Interviewer: The binder, a nanobody, covers a largely hydrophobic patch of helices and loops on a non-specific lipid-transfer protein.

The target's sequence is: MAVTKLALVGSMMACMMITCSYGESTLTCEQVTVWLLPCIPYGIFGGNVSSLCCQGVYSLNAAYKNGDDRRGACQCIKDRAALIPGIDYNYVNEVPEKCGTKCPFKVYPSTNCSAVN

The starting nanobody is: QVQLVESGGGLVQAGGSLRLSCAASGRTSGIINMGWFRQAQGKEREFVATINARDGSTYYTNSVKGRFTISRDDATNTVYLQMNSLKPEDTAIYYCAARVKDPDSTEENPVTKRYWGQGTQVTVSS

Folding the sequences together gives this model.
């Protein structure tokens, strides 16, 4: 009984280290933001989509593992775009197609990101 | 048509300051946003800062936050970029940009055009 308490603490520490290593694949809003920062000028001014913006889009698309990742990214983009003065959601939504990718979802202030597949 | 003319560029030592100006002329009543971009030699043009013409809201790229301030003279459609604590990596051609609502634009079919100035060189020596 006493041995199990010490082993449990050591096992929990080891599991947390191993789990943290394997669990670092979770898509975060900070990562979505970093990848899409180069796209912000297009979202405000339109014009040409930069190569750095498209690289960010490719990285984001490659990171999606399931629908929960797409729903999370939708909500992140919606929340972060609302903080950018002069953002044009039509420009924002043009970016995937202009980068030569399929547009997985559209983002507007009214979008229910929970319903994104 | 909107014309944009930048001024205020030059050579400055690291840690110094410059103030850029961008005067807009022509059909200025449709301006939605004005802003600054920069292009260093061999690099793509990158966003620096923007100001909304209606409510004065601002947005900055992270590398200039706390050092650069964008502002607007409401009466003259002139935008300024105050650049403090300049670093050699701020060396670039700085371009003024404006997003302008087309007269044919509607809420269902928004139409805007983008205009650029010719640019002004900023060189920060170490």
């Amino acid at each position: 009984m006493a041995v199990t308490k010490l082993a449990l603490v050591g096992s929990m520490m080891a599991c947390m280290m191993i789990t943290c290593s394997y669990g670092e694949s979770t898509l975060t809003c900070e990562q979505v933001t970093v990848w899409l920062l180069p796209c912000i000028p297009y979202g405000i001014f339109g014009g040409n989509v930069s190569s750095l913006c498209c690289q960010g889009v490719y990285s984001l698309n490659a990171a999606y593992k399931n629908g929960d990742d797409r729903r999370g990214a939708c909500q992140c983009i919606k929340d972060r775009a609302a903080l950018i003065p002069g953002i044009d959601y039509n420009y924002v939504n043009e970016v995937p197609e202009k980068c030569g990718t399929k547009c997985p979802f559209k983002v507007y202030p009214s979008t229910n990101c929970s319903a994104v597949n | 048509q909107v014309q944009l003319v930048e001024s205020g560029g030059g050579l400055v030592q690291a840690g110094g300051s410059l103030r850029l100006s961008c005067a807009a002329s022509g059909r200025t009543s449709g301006i939605i946003n004005m802003g600054w971009f920069r292009q260093a030699q061999g690099k793509e043009r990158e966003f620096v800062a923007t100001i909304n013409a209606r409510d004065g809201s601002t947005y900055y790229t992270n590398s200039v936050k706390g050092r650069f301030t964008i502002s607007r003279d409401d009466a003259t459609n002139t935008v300024y970029l105050q650049m403090n604590s300049l670093k050699p990596e701020d060396t670039a051609i700085y371009y003024c940009a404006a997003r302008v609502k087309d007269p044919d634009s509607t809420e269902e079919n928004p139409v805007t055009k983008r205009y650029w100035g010719q640019g002004t060189q900023v060189t920060v020596s170490s």

What lies on that surface?

Designer: The target's helices present I40, P41, I44, F45 and Y91, and its loops add G46, G47, P85, G86 and D88. Numbering is sequential along each chain, with no antibody scheme. All structures and binding changes here are predictions, not measurements. Every mutation is in the binder, and each variant is compared with its parent, the best design so far.

Interviewer: What does T112S in CDR3 do?

Designer: It is predicted to be beneficial. Threonine hydrogen-bonds to the target's Y91, whereas serine only grazes Y91 and D88. The binder's R99 now rests against Y91, so removing the methyl group may give that arginine room. T112S is carried forward.

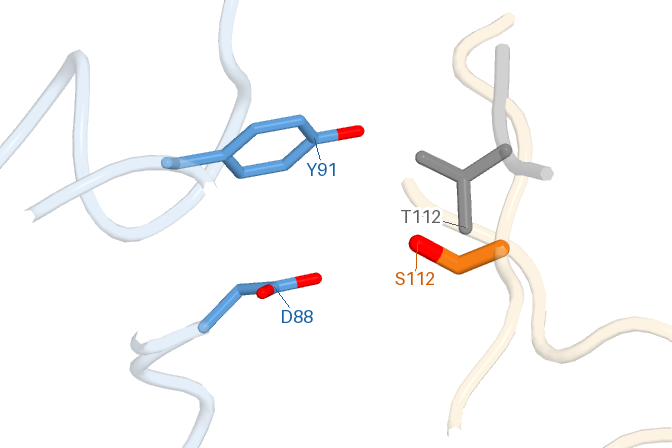
T112S beside the target's D88 and Y91, with the old side chain gray, the new one orange and target residues blue. Here and below, any dashes link polar atoms that lie close in one sampled model; the text goes by what most predictions agree on, which may be fewer bonds.

Interviewer: And G35Y in CDR1?

Designer: Predicted affinity decreases sharply. Glycine lies just within reach of the target's F45, and with tyrosine there is no reliable model of the complex. The added ring probably takes space that F45 needs.

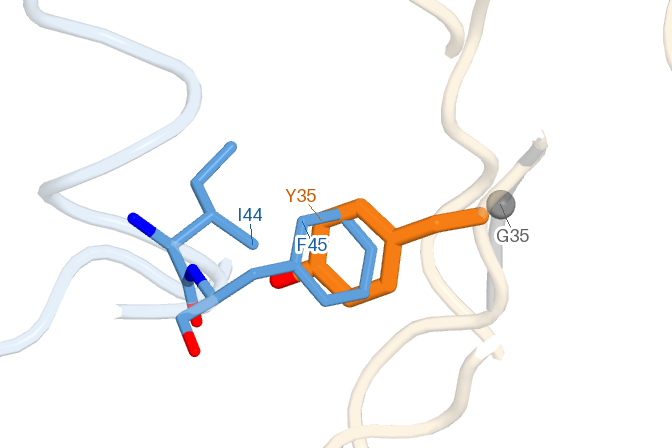
G35Y overlaid on the parent's pose, with the target's I44 and F45.

Interviewer: How does N33L, in the same loop, fare?

Designer: Computed binding goes down. Leucine keeps asparagine's contacts with the target's I44 and F45 and adds G86. However, the binder's N52 and D55 leave the target's P85, and its R114 trades a hydrogen bond to the target's G46 for simple contact. A more hydrophobic residue may unsettle its neighbors here.

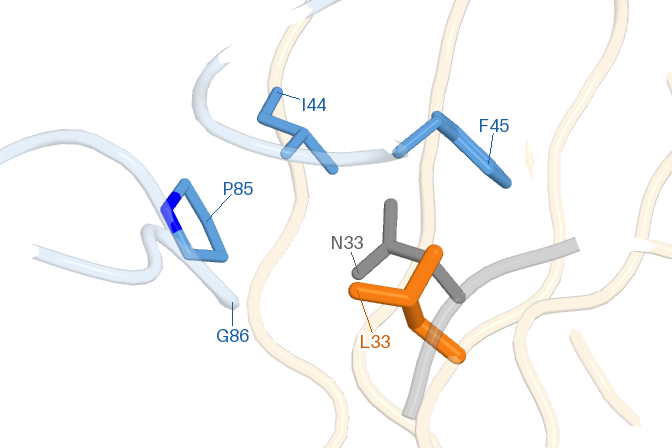
N33L with the target's I44, F45, P85 and G86.

Interviewer: What about T50S in CDR2 together with R99S in CDR3?

Designer: The pair is predicted to be deleterious. Position 50 still meets the target's F45. Arginine 99, though, hydrogen-bonds to the target's backbone at I44 and G86 and forms a salt bridge with D88, while serine merely brushes I44 and F45. That loss is the likelier cause, although the mutations are not separated.

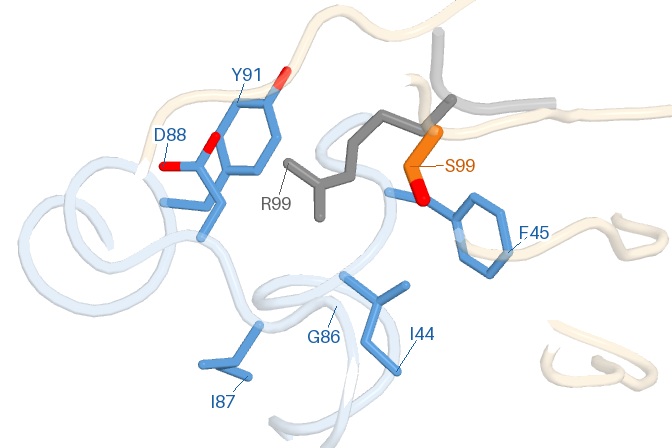
R99S with the target's I44, F45, G86, D88 and Y91.

Interviewer: What happens with S57L in CDR2?

Designer: The predicted effect is negative. Leucine sits more fully against the target's P85 than serine does, while the binder's D55 loses touch with that proline. The contacts offer no clear explanation.

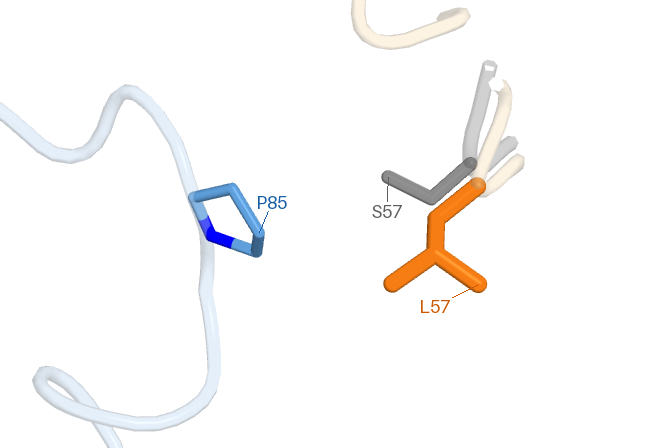
S57L next to the target's P85.

Interviewer: And Y59G, further along CDR2?

Designer: It is predicted to diminish binding greatly. Tyrosine lies against the target's I40, and with glycine the binder cannot be placed with confidence. The ring presumably provides needed cover for that hydrophobic helix face.

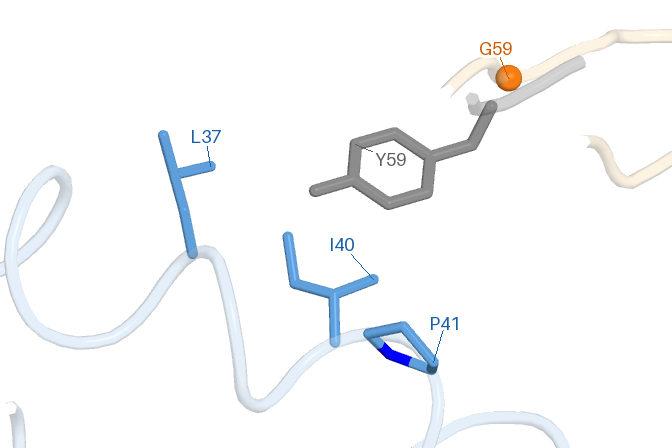
Y59G with the target's L37, I40 and P41.

Interviewer: What comes of pairing M34G in CDR1 with A98S in CDR3?

Designer: Predicted affinity decreases. Both positions only skim the target's F45, before and after, so direct contacts say little. Methionine 34 usually points into a nanobody's core, where glycine could leave a cavity, but neither mutation can be singled out.

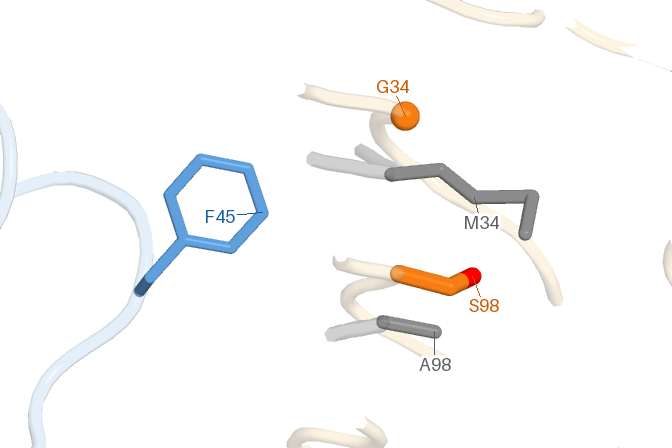
M34G and A98S near the target's F45.

Interviewer: What does R114F in CDR3 do?

Designer: Computed binding goes down steeply, and no dependable pose emerges. Arginine touches the target's F45 and hydrogen-bonds to the backbone of F45 and G46. Backbone carbonyls at the end of a helix suit a positively charged donor, and phenylalanine offers neither charge nor hydrogen bonds.

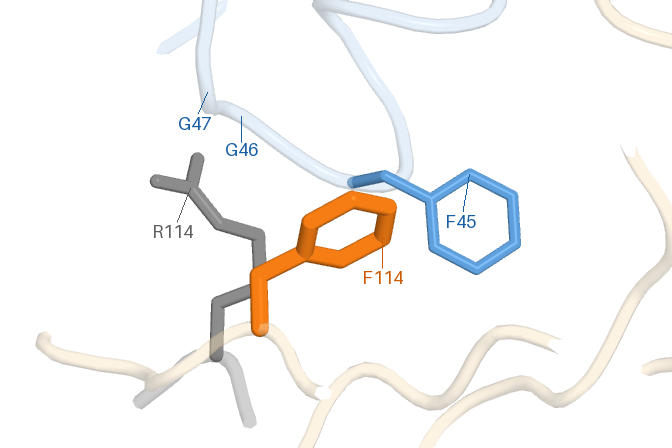
R114F with the target's F45, G46 and G47.

Interviewer: How about R99I?

Designer: It is predicted to be strongly deleterious, leaving the binder's placement uncertain. Isoleucine cannot reproduce arginine's salt bridge to the target's D88 or its side-chain bonds to the backbone. Serine cannot either, yet that variant suffers less, so a branched hydrophobic group may also fit poorly here.

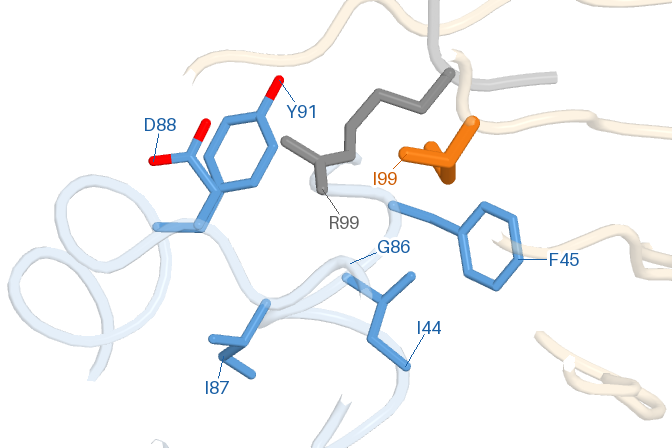
R99I with the target's I44, F45, G86, D88 and Y91.

Interviewer: And A97H, at the base of CDR3?

Designer: The predicted effect is strongly negative. Alanine sits against the target's F45, and histidine yields no trustworthy complex. Its rigid, polar ring may be a poor match for the space beside that phenylalanine.

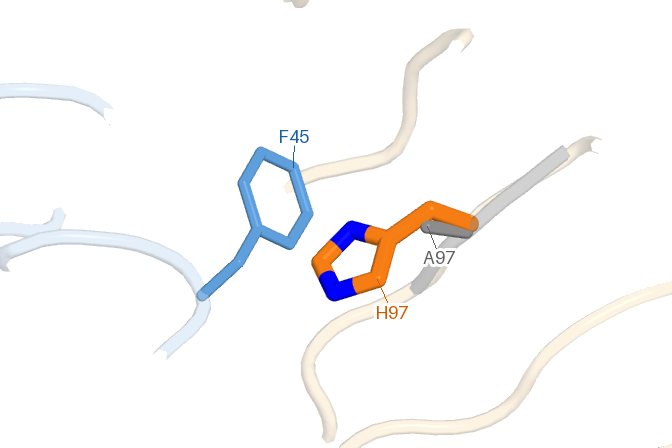
A97H overlaid on the parent's pose, with the target's F45.

Interviewer: What happens with R114K?

Designer: Predicted affinity decreases greatly. Lysine still touches the target's F45, but the backbone hydrogen bonds to F45 and G46 disappear, and the binder's R99 slips off F45. Positive charge alone seems insufficient. Arginine's longer reach and flat array of donors probably matter.

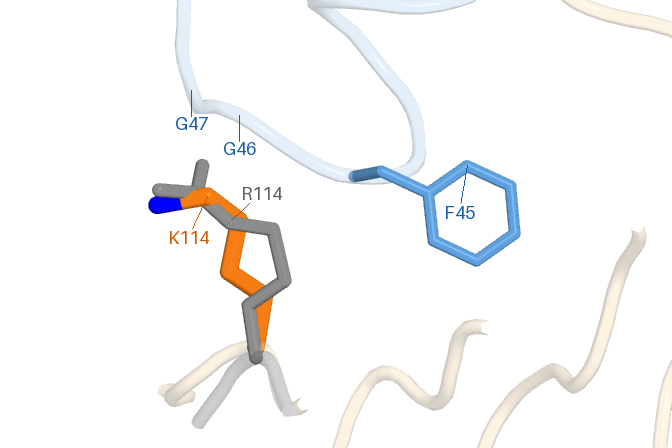
R114K with the target's F45, G46 and G47.

Interviewer: What about M34V combined with A97I?

Designer: Together they are predicted to boost binding. Valine, like methionine, has only a glancing contact with the target's F45. Isoleucine keeps alanine's contact with that ring and may fill the surrounding space better, though the credit cannot be divided. The gain comes despite the binder's R114 losing its hydrogen bond to the target's G46. Both mutations join the parent.

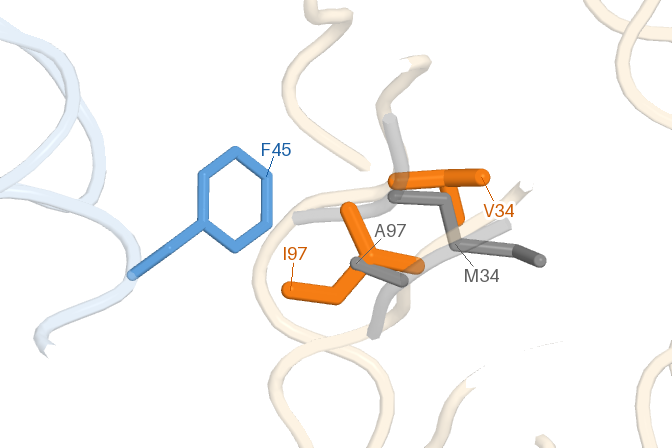
A97I and M34V beside the target's F45.

Interviewer: How does N33G with Y59M fare?

Designer: Computed binding goes down sharply, with no convincing pose. In the parent, N33 touches the target's I44 and F45, while Y59 covers I40 and hydrogen-bonds to the backbone of L37. Glycine has no side chain and methionine lacks the ring and hydroxyl, so either could be responsible.

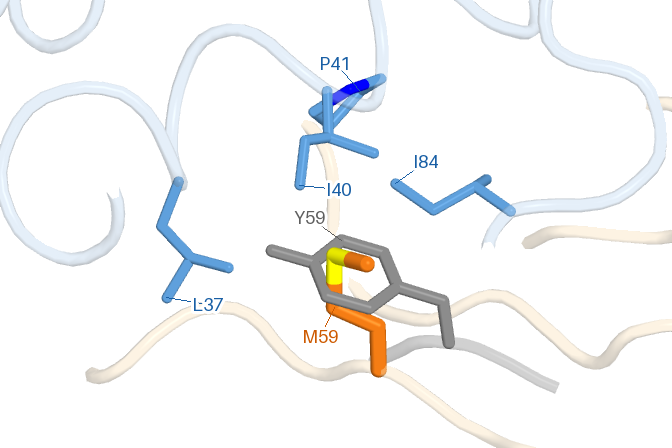
Y59M with the target's L37, I40, P41 and I84.

Interviewer: And N33S with R99F?

Designer: This combination is predicted to be highly deleterious, and the docking is unresolved. Serine offers less to the target's I44 and F45, and phenylalanine cannot replace arginine's polar links to I44, G86 and D88. That fits the other variants at 99, but N33S may contribute.

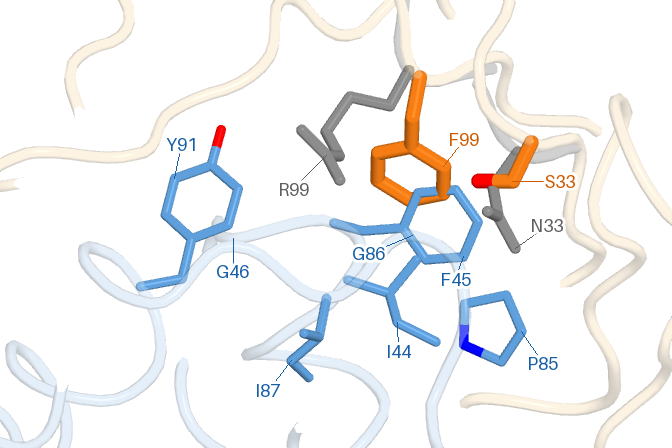
R99F and N33S overlaid on the parent's pose, with the target's I44, F45, P85, G86 and Y91.

Interviewer: What does N52K in CDR2 do?

Designer: Predicted affinity increases. Lysine rests on the target's P85, as asparagine does, and the binder's S57 and Y59 now meet that proline too, while D55 leaves it. The binder's R99 gives up some contact with the target's I44 and settles against D88. Lysine's long aliphatic stem may help CDR2 close around the proline. N52K is kept.

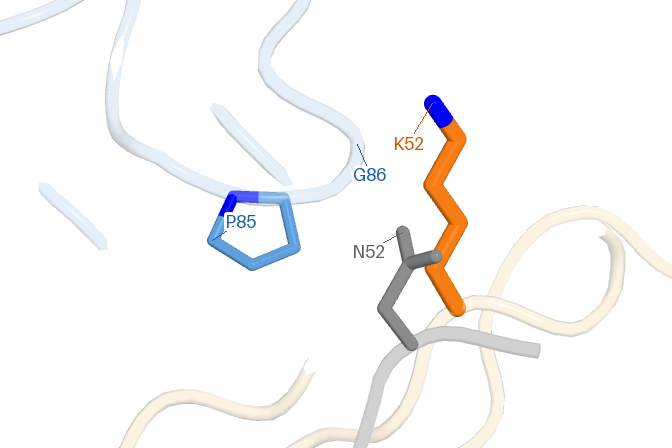
N52K with the target's P85 and G86.

Interviewer: What about N33G with I97P?

Designer: They are predicted to diminish binding severely, and no credible arrangement is found. Glycine gives up asparagine's contacts with the target's I44 and F45, plus a hydrogen bond it makes in this parent to the backbone of P85. Proline replaces an isoleucine lying against F45 and may distort the strand. Their shares are unknown.

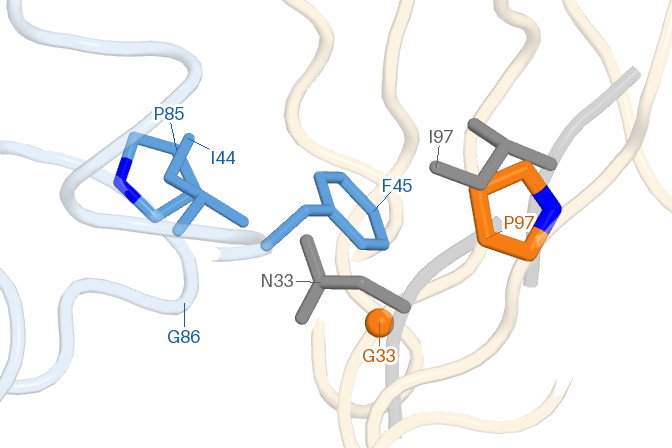
N33G and I97P with the target's I44, F45, P85 and G86.

Interviewer: And R99H?

Designer: The predicted effect is large and negative. Histidine keeps the hydrogen bond to the target's I44 backbone and the contact with F45. It loses the bond to G86, the salt bridge with D88 and the contact with Y91. Shorter and mostly uncharged, it apparently cannot span the helix and the loop as arginine does.

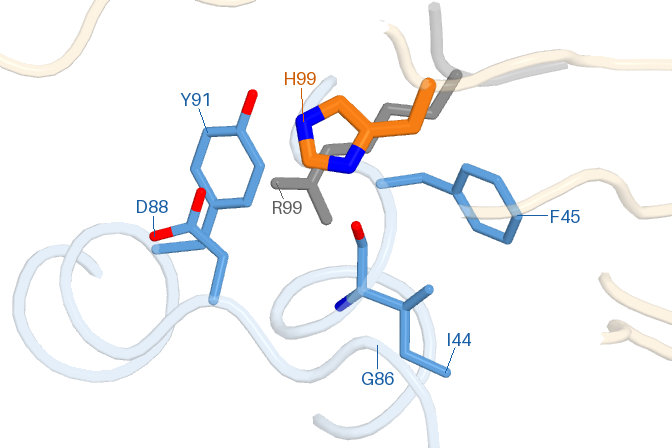
R99H with the target's I44, F45, G86, D88 and Y91.

Interviewer: Which design is best overall?

Designer: The one carrying M34V, N52K, A97I and T112S. Its computed binding is far better than the start's, and its interface is modelled confidently, with S112 now hydrogen-bonded to the target's Y91.

Its sequence is: QVQLVESGGGLVQAGGSLRLSCAASGRTSGIINVGWFRQAQGKEREFVATIKARDGSTYYTNSVKGRFTISRDDATNTVYLQMNSLKPEDTAIYYCIARVKDPDSTEENPVSKRYWGQGTQVTVSS

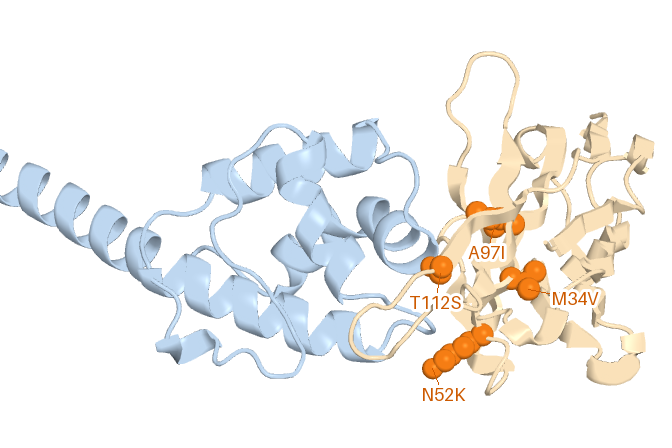
The final complex, with the target pale blue, the binder pale orange and the side chains that differ from the start as orange spheres.

Interviewer: What does this target want from a binder?

Designer: The predictions favor a snug, largely hydrophobic pocket for the target's F45, lined by the binder's N33, F37, F47, T50 and I97, with glycine at 35 and valine tolerated at 34. They favor arginine at both 99 and 114, bonding to the target's backbone, with R99 also pairing with the target's D88.

Around that center, they favor tyrosine at binder position 59 over the target's I40, lysine at 52 and serine at 57 beside its P85, and serine at 112 near its Y91. The binder's E44 hydrogen-bonds to the target's S51, though no variant probes it.

They disfavor replacing either arginine, putting rings at 35 or 97, removing the side chain at 59, and placing leucine at 33 or 57. Even on this hydrophobic patch, added nonpolar contact does not by itself improve predicted binding.